The target is a DUF982 domain-containing protein from Phyllobacteriaceae, with this sequence: MDTTAFRISVRLSLGGDVVEVDTLNEAAEFLRHWPAARRGPVYTCALKGCEAALGGTMKVEDARRAFESFARITGILVNSRRIAVGPGATGLSFPGTAVRH

The starting binder is an antibody Fv: VH: QVQLQESGPGLVAPSQSLSITCTVSGFSLTDYIVNWVRQPPGKGLEWLGMIFLDDLVFYNSALKSRLSISKDNSKSQVFLKMNSLHTDDTARYYCARLSAVDMDYWGQGTTLTVSS VL: DIVLTQSPASLSASVGETVTITCRASGNADDELAWYQQKQGKSPQLLVYYADILFDGVPSRFSGSGSGTQYSLKINSLQPDDFGSYYCQHFEGFPFTFGGGTKLEIK

Binder residues carry the prefix H: or L: for the heavy or light chain and are numbered sequentially along each, while target residues have no prefix. The site is mostly helical. The light chain and CDR-H3 meet the loop from A36 to G40 and the helical stretch from P41 to K48. CDR-H2 reaches from C45 to M58 and a second helical stretch, D62 to I73. Every structure and binding outcome described here is computed, not measured. Each round mutates the best design so far, called the template.

Round 1 makes H:F52->Y/H:L56->N in CDR-H2. H:F52 lies against C45, A66 and S69, and H:L56 against D62, R65 and A66. The predicted verdict is a severely impaired binder, and the template stays. No reliable pose emerges, so the new contacts are unknown. Adding polar groups to a packed surface may be costly, but neither mutation can be blamed alone.

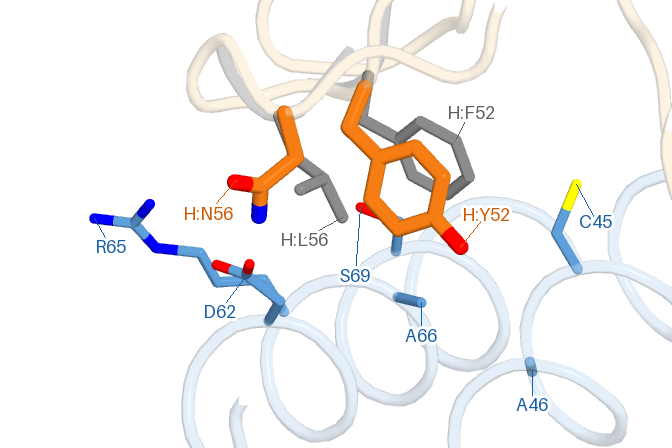
H:F52->Y/H:L56->N laid onto the template's pose near C45, R65, A66 and S69, with old side chains gray, new ones orange and target residues blue. Here and below, any dashes link polar atoms that lie close in one sampled model; the discussion ignores those that don't recur across predictions.

Round 2 makes L:F91->L in CDR-L3. The phenylalanine rests on G40 and P41, and its backbone hydrogen bonds to T44. The mutation is predicted to weaken binding and is dropped. Leucine contacts P41, T44 and C45, but the G40 contact and the hydrogen bond disappear, as does the salt bridge from L:E92 to K48. A flat ring probably fits the start of this helix better than a branched side chain.

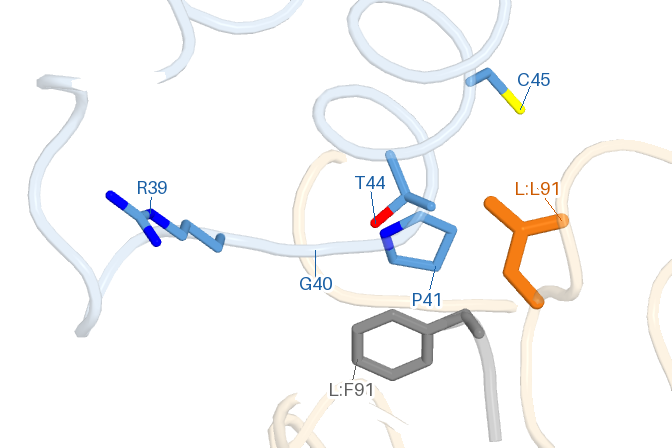
L:F91->L beside G40, P41, T44 and C45.

Round 3 makes H:F52->T, replacing the ring that covers C45, A66 and S69. The variant is expected to associate less readily than the template and is set aside. Threonine only grazes C45 and S69, and nearby H:D54 loses its salt bridge to R65. Although H:F58 now reaches C45, threonine seems too short to fill the space between the helices.

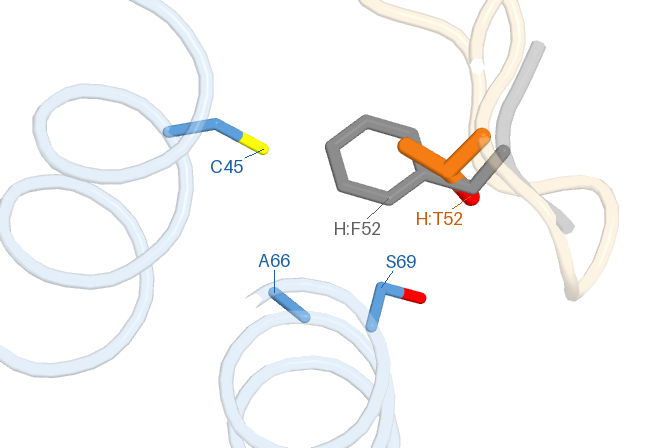
H:F52->T with C45, A66 and S69.

Round 4 makes L:F96->Y in CDR-L3, where the old ring touches P41, T44 and C45. On this prediction, binding would be about the same, so the template stands. The pose shifts and tyrosine keeps only P41. L:E32 and L:F91 lose their hydrogen bonds to T44, while L:F91 gains packing against T44 and C45, which may compensate.

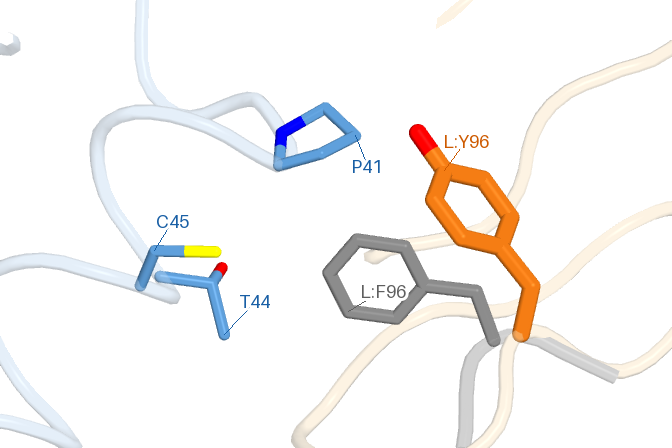
L:F96->Y with P41, T44 and C45.

Round 5 makes H:D102->G/L:E32->Y/L:F91->Y. H:D102 in CDR-H3 contacts P41, L:E32 in CDR-L1 hydrogen bonds to T44, and L:F91 covers G40 and P41. Predicted affinity rises as a result, and the variant becomes the template.

H:G102 hardly meets P41, but L:Y32 lies against Y43 and T44. L:Y91 retains the phenylalanine's contacts, packs against T44 and adds a hydrogen bond to the R39 backbone. H:A100 and L:Y49 also gain hydrogen bonds to the backbones of G40 and A37, respectively, though a little packing is lost elsewhere. Tyrosine plausibly suits this region because it offers a ring to the helix and a hydroxyl to the loop, but the credit cannot be divided among the mutations.

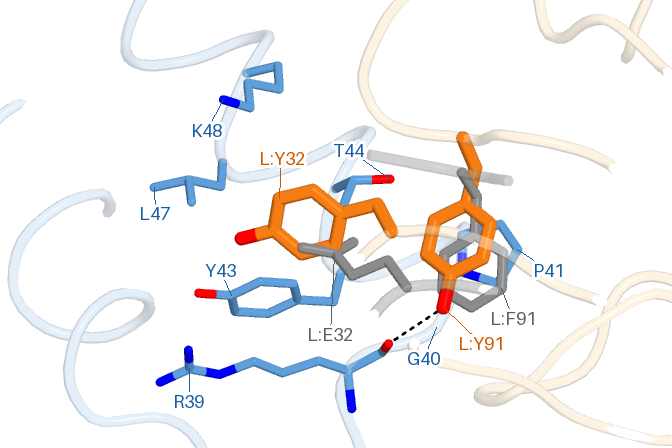
L:F91->Y/L:E32->Y with R39, G40, P41, Y43 and T44.

Round 6 makes H:D31->T/H:D54->M. In the template, H:D31 of CDR-H1 forms a salt bridge with R72, and H:D54 forms one with R65 while sitting near the like-charged E68. The modelled variant performs far worse than the template and is discarded. Threonine still touches R72, methionine finds no stable contact, and H:L53 loses its hold on S69 and R72. Removing both charge pairs from this arginine-bearing helix is a likely cause.

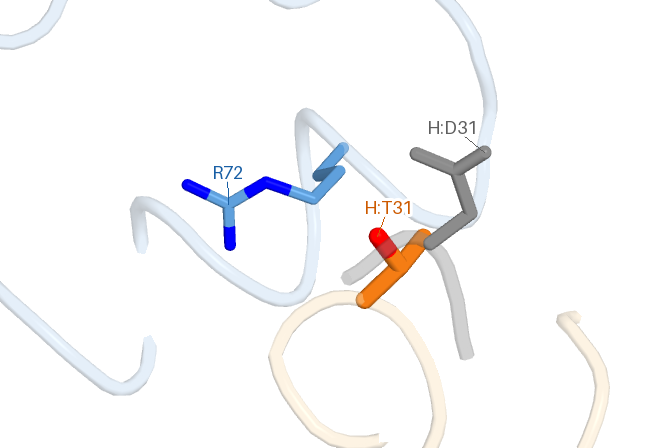
H:D31->T beside R72.

Round 7 makes L:Y91->R. The tyrosine covers G40, P41 and T44 and hydrogen bonds to the R39 backbone. The computed verdict is a greatly impaired binder, so tyrosine stays. The complex cannot be modelled with confidence. A flexible, charged side chain is presumably a poor substitute for the ring, particularly near R38 and R39.

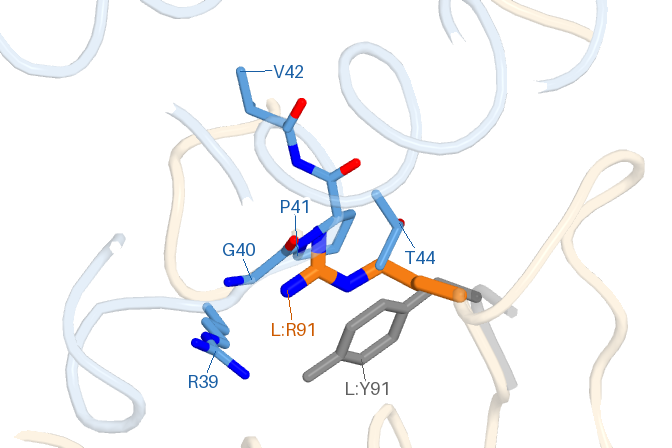
L:Y91->R laid onto the template's pose near R39, G40, P41 and T44.

Round 8 makes H:Y32->F/H:L98->I. H:Y32 in CDR-H1 only brushes I73, whereas H:L98 in CDR-H3 sits against P41 and V42. The pair weakens predicted binding and is not kept. H:F32 brushes I73 as before, but H:I98 loses V42. This points to the altered branching at H:98, although that mutation is not tested alone.

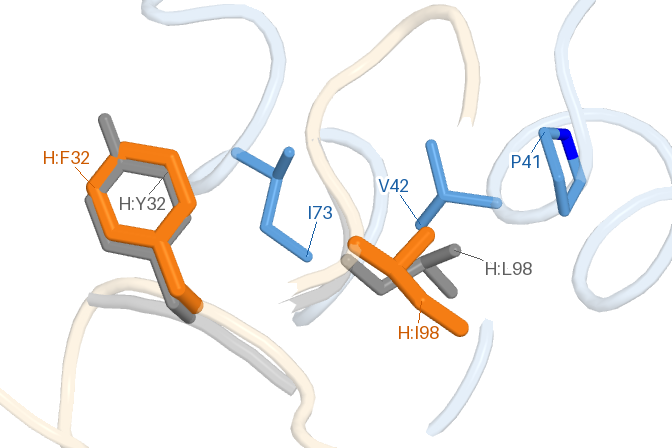
H:L98->I/H:Y32->F with P41, V42 and I73.

Round 9 makes H:V101->S in CDR-H3, where valine lightly touches A37, G40 and P41. The variant is predicted to associate more readily than the template and replaces it. Serine makes only glancing contact with G40 and P41, so the contacts do not explain the gain.

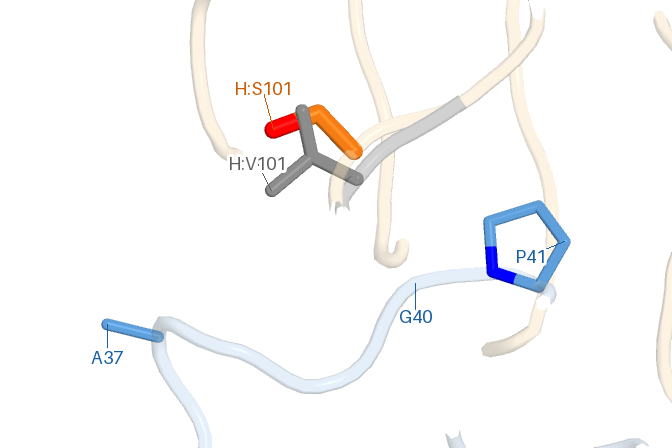
H:V101->S near A37, G40 and P41.

Round 10 makes H:D55->E/L:F94->M. H:D55 in CDR-H2 skims R65, and L:F94 in CDR-L3 rests on C45. By this prediction, binding would be essentially unchanged, and neither mutation is carried forward. Glutamate remains marginal, and methionine has no lasting contact. L:F96 picks up C45, perhaps covering for the missing ring.

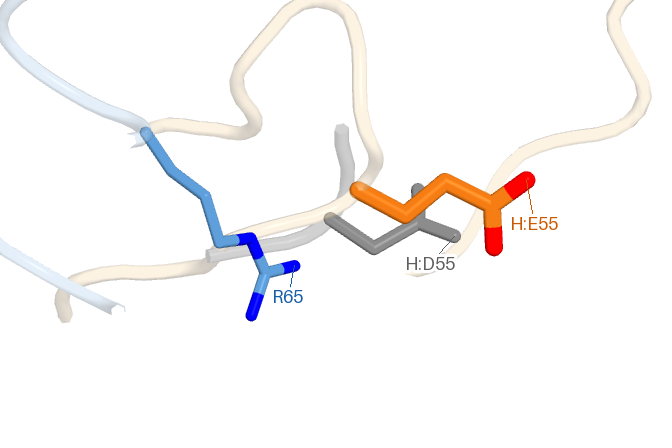
H:D55->E beside R65.

Round 11 makes L:F55->V/L:P95->S, in CDR-L2 and CDR-L3. Neither old residue touches the target consistently. The result is a gain in computed affinity, and both mutations enter the template. The new residues make no consistent contact either, but the neighbours of L:S95 do: L:E92 packs against K48, the L:G93 backbone hydrogen bonds to T44, and L:F94 reaches G49. The bond from H:A100 to G40 is lost. Removing proline may let CDR-L3 settle along the helix, though L:V55 could also contribute.

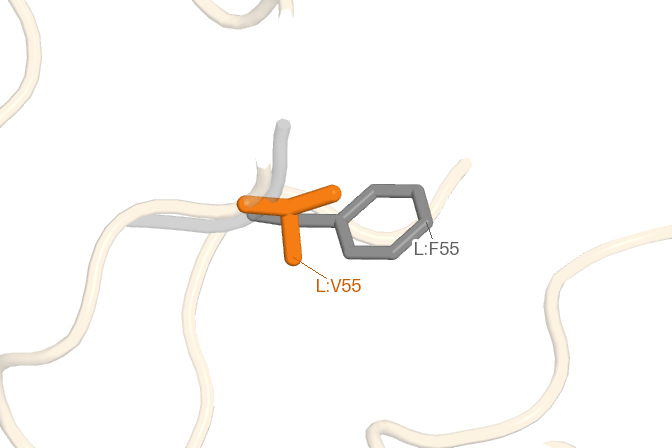
L:F55->V, with no target residue close enough to draw.

Round 12 makes H:S101->Y, where serine just reaches P41. In the model, this form performs on a par with the template, which keeps serine. Tyrosine merely grazes R38 and P41. The position appears to have room to spare, so small size alone is unlikely to explain serine's advantage over valine.

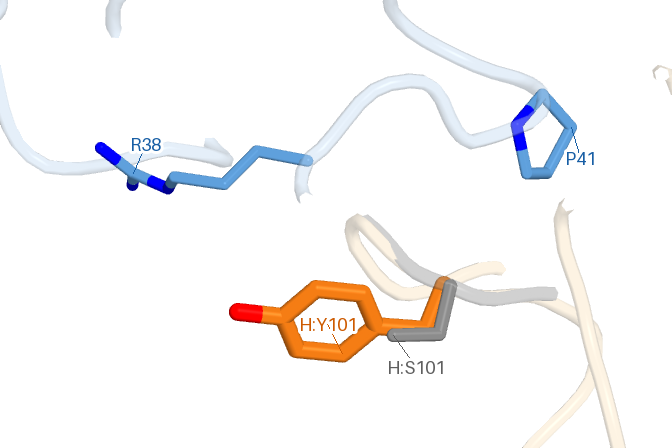
H:S101->Y near R38 and P41.

Round 13 makes H:I33->E/H:S101->V/L:Y91->I. H:I33 in CDR-H1 contacts I73, H:S101 skims P41, and L:Y91 engages R39, G40, P41 and T44. The prediction is a severely impaired binder, and the template is retained. There is no dependable pose to inspect. Each mutation is suspect: one puts a charge beside hydrophobic I73, one reverses round 9, and one removes the ring at L:91.

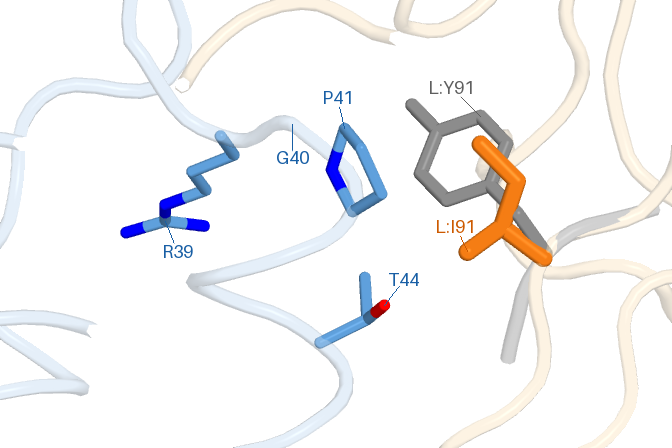
L:Y91->I with R39, G40, P41 and T44.

Round 14 makes H:D54->Q/H:L56->F. The aspartate pairs with R65 near E68, and the leucine lies against D62 and R65. Together the mutations have no clear effect on predicted binding and are not adopted. Glutamine hydrogen bonds to E68, S69 and the R65 backbone, phenylalanine contacts R65 and A66, and H:L53 loses I73. The new bonds and relief of repulsion from E68 may offset the lost salt bridge.

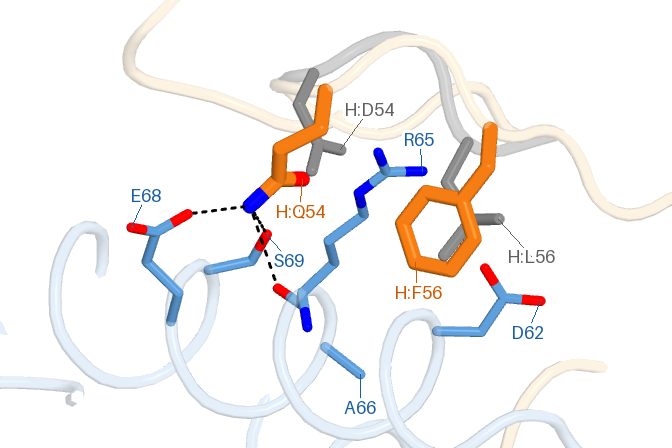
H:D54->Q/H:L56->F with D62, R65, A66, E68 and S69.

Round 15 makes H:L98->W, replacing the leucine on P41 and V42. On this prediction, binding would be much weaker, so leucine remains. Tryptophan keeps those contacts and adds C45, but L:Y91 loses its backbone hydrogen bond to T44 and L:F94 loses contact with A66. The bulky ring probably crowds the interface and disturbs CDR-L3. A residue can thus touch more of the target while the design as a whole suffers.

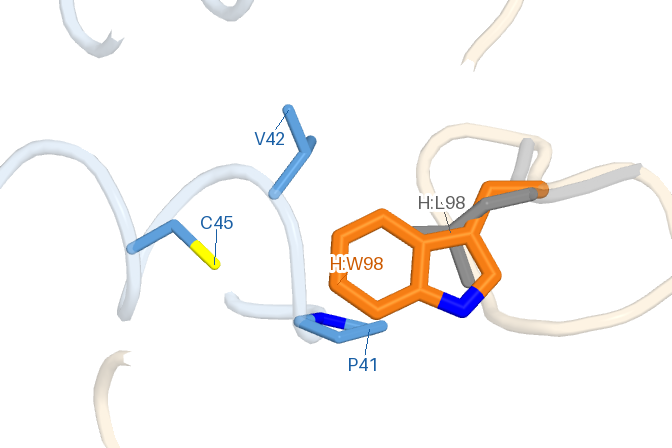
H:L98->W with P41, V42 and C45, the template laid onto the variant's pose.

Round 16 makes H:V57->K/L:I53->N. H:V57 in CDR-H2 has no regular target contact, and L:I53 in CDR-L2 touches A37. Predicted affinity is neither gained nor lost to any clear degree, and the template stands. Lysine likewise finds no partner, while asparagine keeps A37 and hydrogen bonds to the A36 backbone. That bond may only repay the cost of displacing water.

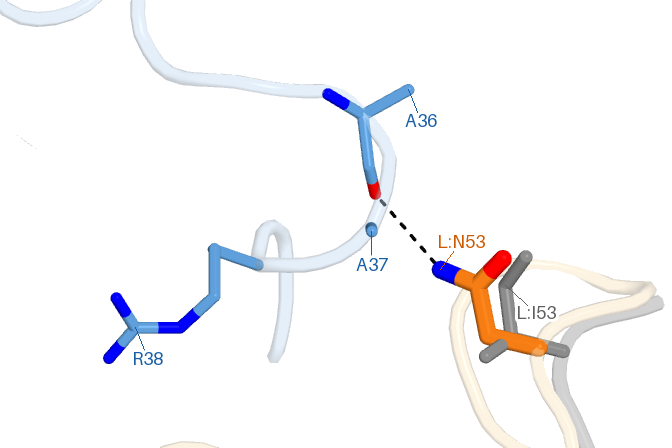
L:I53->N near A36, A37 and R38.

Round 17 makes L:E92->T/L:G93->P in CDR-L3. The glutamate forms a salt bridge with K48, and the glycine backbone hydrogen bonds to T44. This form is computed to perform worse than the template and is rejected. Threonine only brushes T44, while proline lies against T44, C45 and K48 but has no backbone NH to donate. The added packing apparently cannot replace the lost polar interactions.

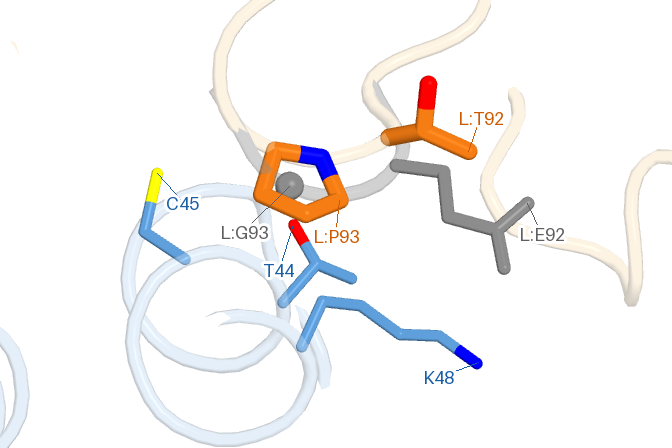
L:G93->P/L:E92->T with T44, C45 and K48.

The best design combines rounds 5, 9 and 11, carrying H:V101->S/H:D102->G/L:E32->Y/L:F55->V/L:F91->Y/L:P95->S. Its interface is modelled with confidence, and it is predicted to bind far better than the starting Fv. Its sequence is: VH: QVQLQESGPGLVAPSQSLSITCTVSGFSLTDYIVNWVRQPPGKGLEWLGMIFLDDLVFYNSALKSRLSISKDNSKSQVFLKMNSLHTDDTARYYCARLSASGMDYWGQGTTLTVSS VL: DIVLTQSPASLSASVGETVTITCRASGNADDYLAWYQQKQGKSPQLLVYYADILVDGVPSRFSGSGSGTQYSLKINSLQPDDFGSYYCQHYEGFSFTFGGGTKLEIK

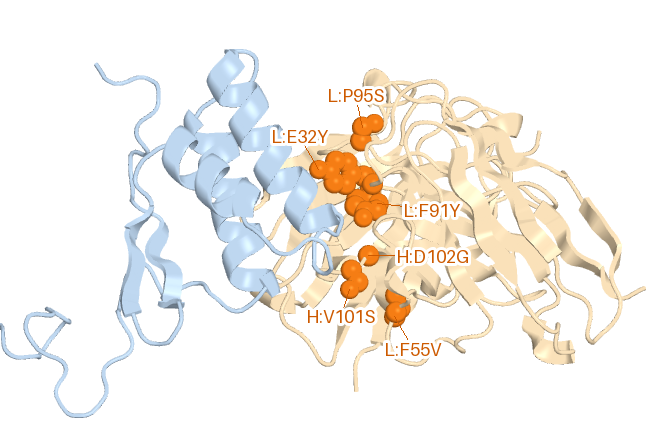
The final complex, with the target pale blue, the binder pale orange and side chains that differ from the start as orange spheres.

For this target, the predictions favor aromatic residues where the loop meets the helix beginning at P41, especially tyrosine at L:91, accompanied by tyrosine at L:32. They favor leucine at H:98 against P41 and V42, and phenylalanine at H:52 across C45, A66 and S69. Hydrophobic H:I33 and H:L53 cover I73. Around this core, the best design pairs acids with basic target residues: H:D31 with R72, H:D54 with R65 and L:E92 with K48. Hydrogen-bonding glutamine is tolerated at H:54, at least alongside H:F56. Also favored are serine over valine at H:101, an L:93 backbone free to bond with T44, and the pair L:V55 and L:S95.

The predictions argue against aliphatic or charged replacements at L:91, a small side chain at H:52 and a bulky one at H:98. From combined mutations, they also suggest avoiding added polarity at H:52 and H:56 together, and giving up salt bridges without supplying other polar contacts.